The starting design is a 74-residue minibinder with two helices, modelled against a LURP-one-related family protein from Dubosiella newyorkensis. Every structure and binding outcome here is a computational prediction, and none comes from an experiment.

Target sequence, possibly one domain of the protein: MQILYIAQKMFSLFGKFDVKNQNGNLAYRVIGKPSLTKTLKIENAKGKPIGSIHKKMIALLPTFEMFEDGKKIGEIRKEVSLFRPKLSVSYEGWKVEGDFFNWNYVVKNDKGQTIAKIDKELWHMTDHYAIHYEDDQDSLVLLMIVLAIDAIREEESAVTTNAANASSNNQ

Starting binder: LTLAELKYLLGVAQVQEQDNIEQLQFLQRAYEKAGGGSEELKFYMKMTRKVIEIYRRMVPVFERLVAAEEARQQ

The predicted pose of the binder on its target:
Amino acid sequence: MQILYIAQKMFSLFGKFDVKNQNGNLAYRVIGKPSLTKTLKIENAKGKPIGSIHKKMIALLPTFEMFEDGKKIGEIRKEVSLFRPKLSVSYEGWKVEGDFFNWNYVVKNDKGQTIAKIDKELWHMTDHYAIHYEDDQDSLVLLMIVLAIDAIREEESAVTTNAANASSNNQ
Amino acid sequence: LTLAELKYLLGVAQVQEQDNIEQLQFLQRAYEKAGGGSEELKFYMKMTRKVIEIYRRMVPVFERLVAAEEARQQ
């Protein structure tokens, strides 16, 4: 069993934060990069760039593209949803199921097998988001999916607030 | 589209405009930190301003569609 911990307070799109494993060791460093679009660069523990997430420049619905070693490997897109937030994953037939808005969801492969569970945990006396997974080869992609989902969560919260305030009166 | 869907899309356009304004502010700070000579950051800021304008023009379109649908339902 493998775990990645992401500190809740460190989730700034323009800052830096560390991702630690179950042993408390640095697994990744996430860095907001000045770029054409909103971009998170991901480095391994040795400081080597190994992945990135880019917000798509123009899209009707929020879309984040995932890159591994400079090659696009997939994307996460918000879907129109009025009652339950919905998103789609374009990577290997993987799907996200559950309540991603409240950090209680799973990632399943194209055969319906659970490959990761994501929840909120108390770790080192602070709230963290935890990614529980088995296969080390999935680690980076799972991190990128979770980061993209969190970015979508933050945008969706603002969207629903704006939609609730929409009116024909003097706006 | 239903009224609820139109309101949702208006919210999306508004959030996307604001998000790109924040992106522009981030790029402006990076440009200043680099000493104000970076042609790459200058280009990123120029393109981000164009994206802001696109969403800014979309907002009143969805505002008019929401208003029209509200009026039809009264």

The binder's first helix lies against a target helix, with Val12 and Val15 touching the target's Val159 and Tyr8 hydrogen bonding to its Lys78 and Glu156. Further along, the binder's Asp19 pairs with the target's Lys38 and Lys55, and Phe26 and Leu27 rest on the target loop around Pro34. The second helix meets that loop through Tyr44 and Met47, and the target's Met57 to Ala59 through Val51 and Tyr55. Each mutant carries replacements in the binder and is compared with the reference, the best design up to that point.

Does the Gln23Asn + Lys33Glu + Pro60Glu mutant lose affinity for the target? No, it is predicted to gain affinity, and it becomes the reference. In the first helix, Gln23 hydrogen bonds to the backbone of the target's Ser35, and the shorter Asn23 engages the backbone of Leu36 as well. Binder positions 33 and 60 make no lasting contact before or after, though removing a proline may steady the second helix. The binder's Val12 also gains packing on the target's Leu61 and Pro62. The share due to each replacement is unknown.

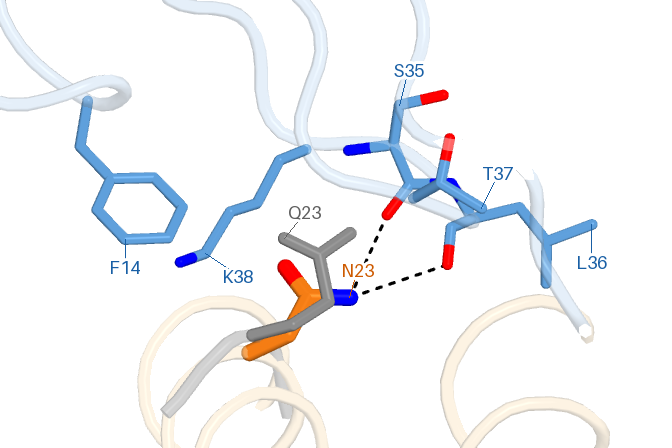
Gln23Asn beside the target's Ser35, Leu36 and Lys38, with the old side chain in gray, the new one in orange and target residues in blue. In every panel, a dashed line is a polar contact in that particular model; the text follows the consensus of the predictions, so the two can differ.

What does Tyr44Phe + Thr48Val do to binding? It strengthens predicted binding, and both replacements are carried forward. In the second helix, Phe44 keeps the tyrosine's packing on the target's Ser35 and Leu36, while Val48 settles against Leu36, which threonine only grazes. Each replacement removes a hydroxyl, so the pair probably gives this leucine a more fitting, nonpolar cover.

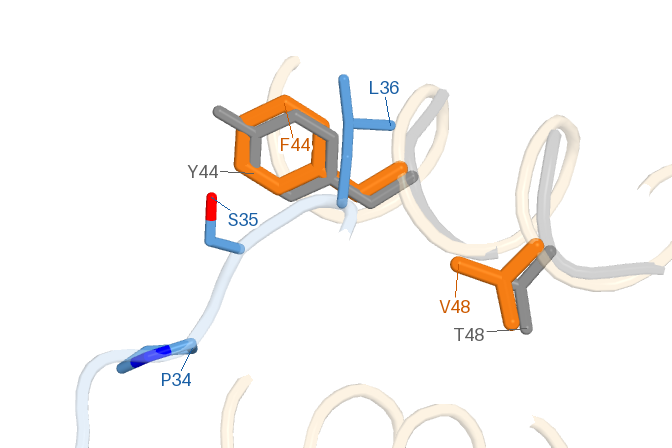
Tyr44Phe and Thr48Val with the target's Pro34, Ser35 and Leu36.

Does the Tyr8Val + Tyr55Gly mutant bind more tightly than the reference? No, less tightly in the prediction. Valine cannot reproduce Tyr8's hydrogen bonds to the target's Lys78 and Glu156 or its packing on Val80 and Val159, and only brushes Ser81 and Leu82. Gly55 gives up the hydrogen bonds to the target backbone at Met57 and Ala59, and glycine also tends to loosen a helix. Either loss could explain the decline.

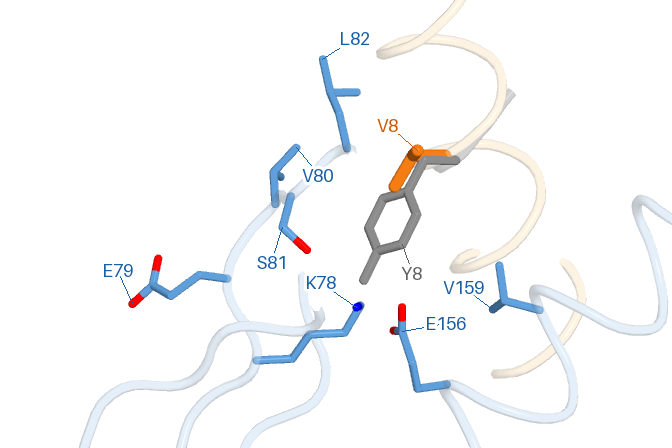
Tyr8Val among the target's Lys78, Val80, Leu82, Glu156 and Val159.

Does Val12Ala + Asp19Ser + Ile54Tyr weaken or strengthen binding? It strengthens modelled binding, and this mutant is the new reference. Asp19 forms salt bridges with the target's Lys38 and Lys55 but sits near the like-charged Glu155. Neutral Ser19 hydrogen bonds to all of them, plausibly relieving repulsion. Ala12 stays on the target's Val159 and trades Pro62 for Leu60, while Tyr54 in the second helix rests on the target's Ile58, which isoleucine hardly reaches. Any of these may contribute.

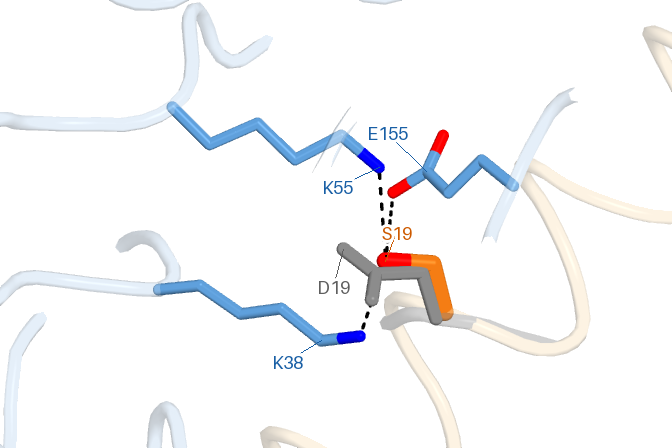
Asp19Ser with the target's Lys38, Lys55 and Glu155.

If you tried Asn23Ser + Tyr54Leu, what outcome would you anticipate? The prediction is a decline, so the reference stays. Asn23 hydrogen bonds to the target backbone at Ser35 and Leu36 and lies against Thr37 and Lys38. Serine seems too short for this, making only glancing contact with the target's Phe14 and Lys38. Leu54 still packs on the target's Ile58, which makes position 23 the likelier cause.

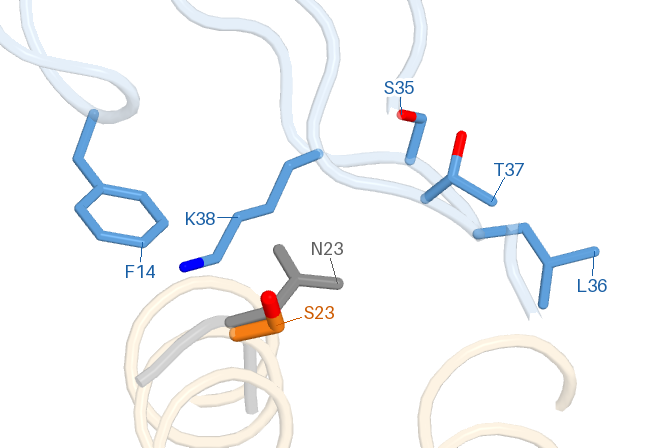
Asn23Ser beside the target's Phe14 and its stretch from Ser35 to Lys38.

Does the Tyr8Glu + Ala13Tyr + Val51Met mutant lose affinity? Yes, the predicted loss is large, and the binder cannot be placed on the target with confidence. In the reference, Tyr8 lies among the target's Leu61, Leu82, Glu156 and Val159, Ala13 skims its Leu60, and Val51 touches its Met57. Glutamate would put a negative charge near Glu156, and the other two replacements add bulk, but without a reliable structure these remain guesses.

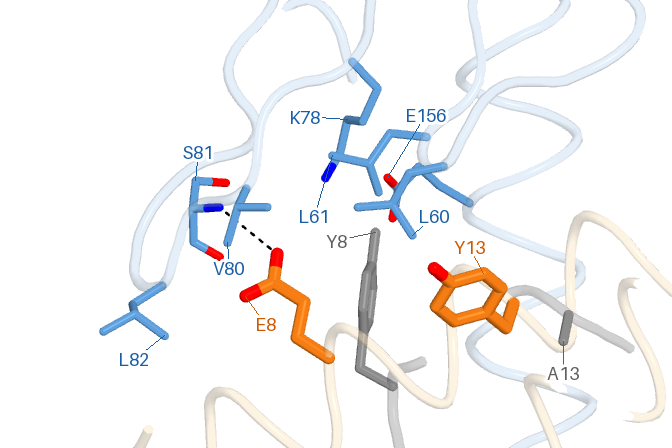
Tyr8Glu and Ala13Tyr with the target's Leu60, Leu61, Lys78, Leu82 and Glu156.

What does Ala13Asp + Tyr54Glu do to binding? It weakens predicted binding sharply. Asp13, like the alanine, only skims the target's Leu60, while Glu54 loses most of the tyrosine's contact with the target's Ile58. The binder's Ala12 and Gln16 also come away from Leu60. Both replacements bring carboxylates next to nonpolar side chains, which probably cannot compensate for the water they displace.

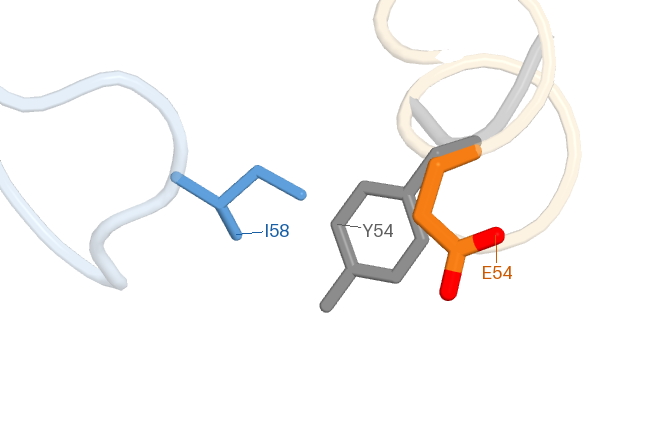
Tyr54Glu next to the target's Ile58.

Does the Ala12Arg + Gln14Glu mutant bind more tightly than the reference? No, it is expected to bind far less tightly. Arg12 keeps alanine's contacts and adds a salt bridge to the target's Glu156 and a hydrogen bond to its Leu60 backbone. However, the binder's Tyr8 loses hold of the target's Lys78 and Leu61, and Glu14 drops glutamine's hydrogen bond to the target's Asn162. The long arginine may crowd Tyr8, at a cost its own contacts do not repay.

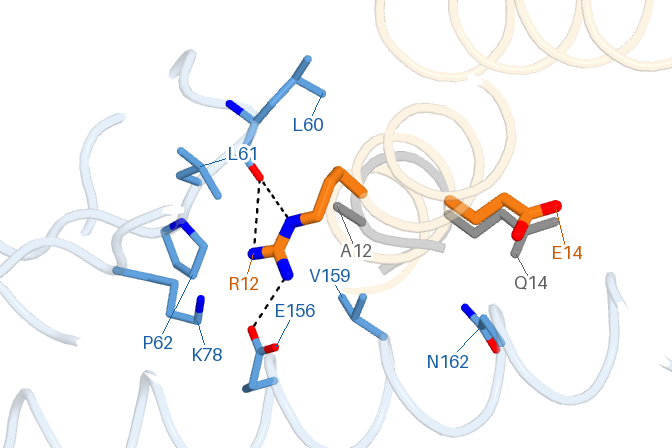
Ala12Arg and Gln14Glu with the target's Leu60, Leu61, Lys78, Glu156, Val159 and Asn162.

Does Lys7Arg + Ser19Asn + Tyr55Phe weaken or strengthen binding? It weakens computed binding. Arg7 still lies on the target's Ala166 but lacks lysine's hydrogen bond to Ser167. Asn19 bonds to the target's Glu155 and no longer to its Lys38 or Lys55. Phe55 packs on the target's Ala59 in place of bonding to the backbone. All three replacements sacrifice hydrogen bonds, and this mutant alone cannot show which matter.

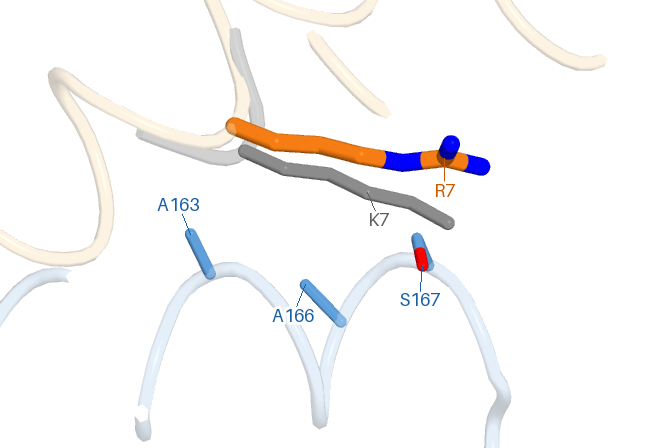
Lys7Arg near the target's Ala163, Ala166 and Ser167.

If you tried Tyr8Phe + Met47Asn + Val51Arg, what would you expect? A steep predicted decline, with the binder in a different pose. Phe8 has no stable contact. Asn47 and Arg51 leave the target's Leu36 and Met57, the first bonding to its Asp119 and Glu121 and the second pairing with its Asp127, close to the like-charged Lys120. Making two nonpolar positions polar may undo the original fit, so little can be concluded about Tyr8's hydroxyl alone.

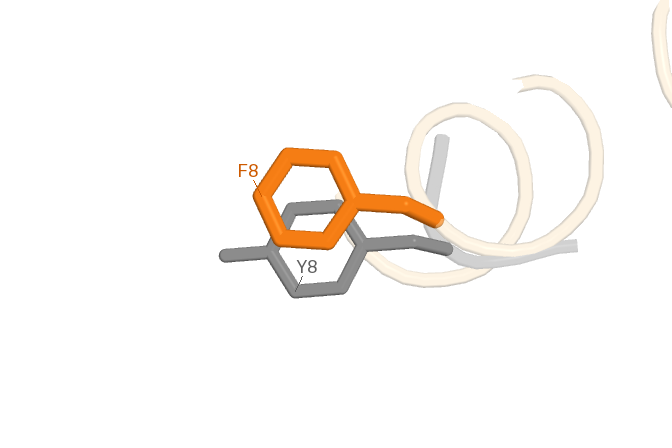
Tyr8Phe, with the old binder laid onto the new pose and no target residue close enough to be drawn.

Does the Leu27Phe + Ala67Gly mutant lose affinity? Yes, a great deal in the model. Leu27 lies on the target's Pro34 and Ser35, whereas the larger Phe27 shifts to Ser35 and Leu36. The binder's Ser19 also loses its bonds to the target's Lys38 and Lys55, suggesting that the ring nudges the first helix out of position. Position 67 has no regular target contact with either residue, but glycine could destabilize the second helix.

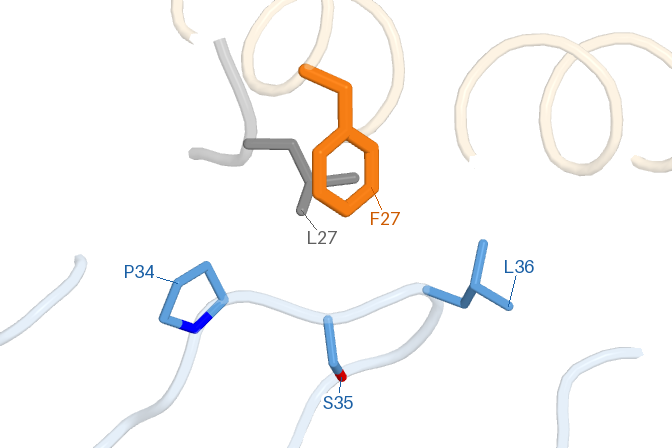
Leu27Phe against the target's Pro34, Ser35 and Leu36.

What does Ala30Ser + Tyr55Phe do to binding? Nothing notable: predicted binding holds steady, and the reference is unchanged. Ser30 sits on the target's Pro34 as alanine does. Phe55 again exchanges backbone hydrogen bonds for packing on the target's Ala59. Tyr55's hydroxyl therefore looks dispensable, which points to Lys7Arg or Ser19Asn as the source of the earlier decline.

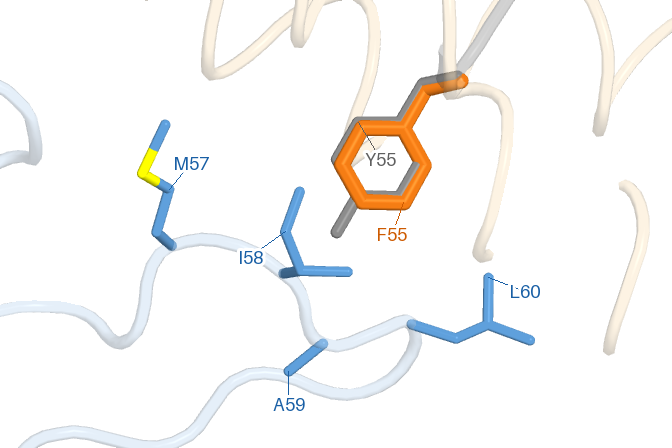
Ala30Ser is not drawn in this view of Tyr55Phe beside the target's Met57 to Leu60.

Does the Gln16Phe + Leu27Gln + Phe44Glu mutant bind more tightly than the reference? No, its predicted binding is much weaker. Phe16 packs on the target's Lys55, Leu61 and Pro62 but cannot make glutamine's hydrogen bonds to Lys55 and Glu155. Gln27 and Glu44 both let go of the target loop around Pro34 and Ser35. The mutant appears to have its chemistry reversed, with a nonpolar ring among charges and polar groups where nonpolar ones fit.

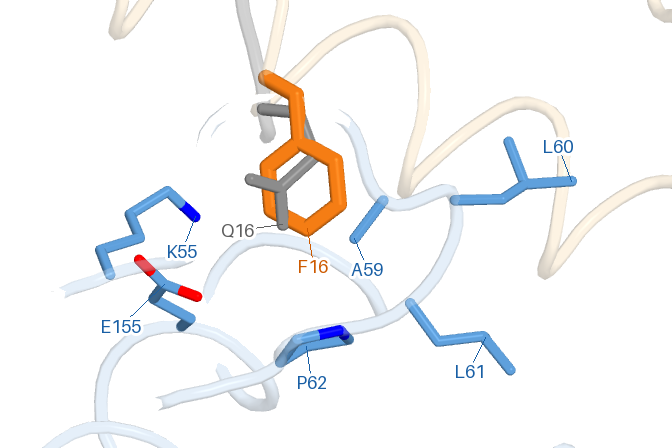
Gln16Phe with the target's Lys55, Leu60, Leu61, Pro62 and Glu155.

Does Tyr54Met + Tyr55Phe + Val66Leu weaken or strengthen binding? Neither: the prediction is about level, and the reference is retained. Met54 preserves packing on the target's Ile58, and Phe55 again rests on its Ala59. Leu66, late in the second helix, reaches the target's Ala166 where valine has no settled contact, with no net benefit. Position 54 seems to need nonpolar bulk more than a ring.

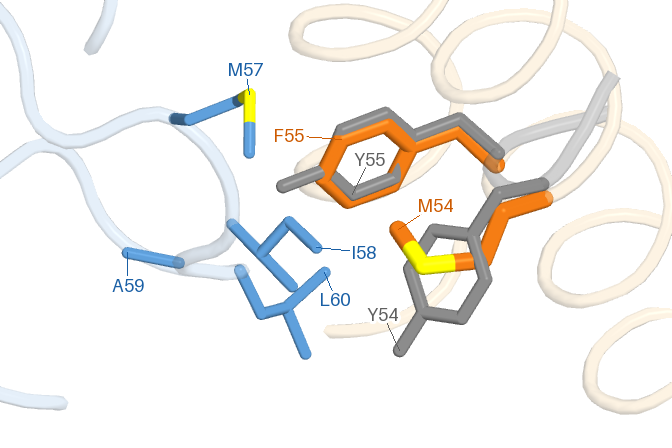
Tyr55Phe and Tyr54Met along the target's Met57, Ile58, Ala59 and Leu60.

If you tried Val48His + Glu70Lys, what outcome would you anticipate? The model gives a large decline. His48 keeps valine's packing on the target's Leu36 and adds a hydrogen bond to its backbone. Lys70 bonds to the backbone of the target's Ala166, whereas glutamate only brushes Ser167 and Ser168. Yet the binder's Asn23 loses its bonds to the target's Ser35 and Leu36, and Phe44 leaves the target's Pro34. The bulkier histidine may disturb that loop's fit, though its effect is not separated from that of Lys70.

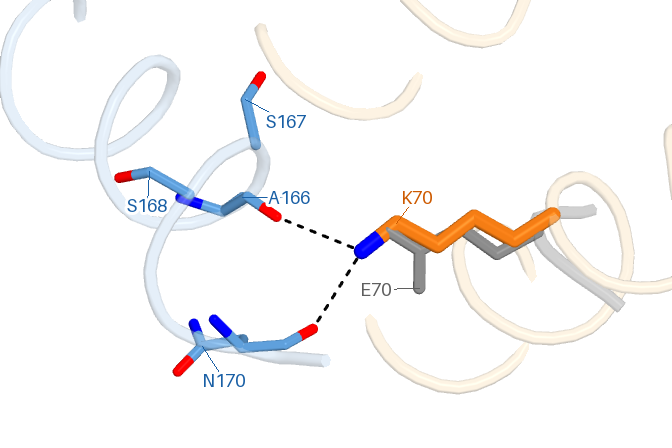
Glu70Lys near the target's Ala166, Ser167, Ser168 and Asn170.

The best design overall is the reference reached with Val12Ala + Asp19Ser + Ile54Tyr, which also carries Gln23Asn + Lys33Glu + Pro60Glu and Tyr44Phe + Thr48Val. It is predicted to bind far better than the starting design, and its interface is modelled with confidence.

Final binder: LTLAELKYLLGAAQVQEQSNIENLQFLQRAYEEAGGGSEELKFFMKMVRKVIEYYRRMVEVFERLVAAEEARQQ

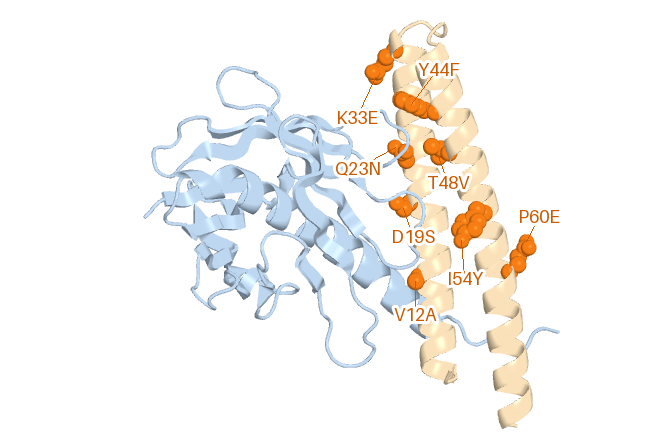
The final complex, with the target in pale blue, the binder in pale orange and the side chains that differ from the start as orange spheres.

Since every mutant combines replacements, preferences at single positions are inferences. On the binder's first helix, the predictions favor Tyr8 for packing and hydrogen bonding around the target's Lys78 and Glu156, with small Ala12 and nonpolar Val15 on the target's Val159. They favor neutral polar side chains at the polar sites: Gln14 for the target's Asn162, Gln16 and Ser19 for its mixed charges at Lys38, Lys55 and Glu155, and Asn23 for its backbone at Ser35 and Leu36.

The binder's Phe26, Leu27, Phe44, Met47 and Val48 supply the nonpolar cover favored over the target's Pro34 to Leu36. The target's Met57 to Leu60 likewise suits nonpolar partners, including Val51, tyrosine or methionine at binder position 54, and tyrosine or phenylalanine at 55, with Met58 and Phe62 resting on Leu60. The predictions argue against charges on these nonpolar patches, glycine within the helices, and larger side chains at binder positions 12, 27 and 48, where new contacts come with the loss of established ones.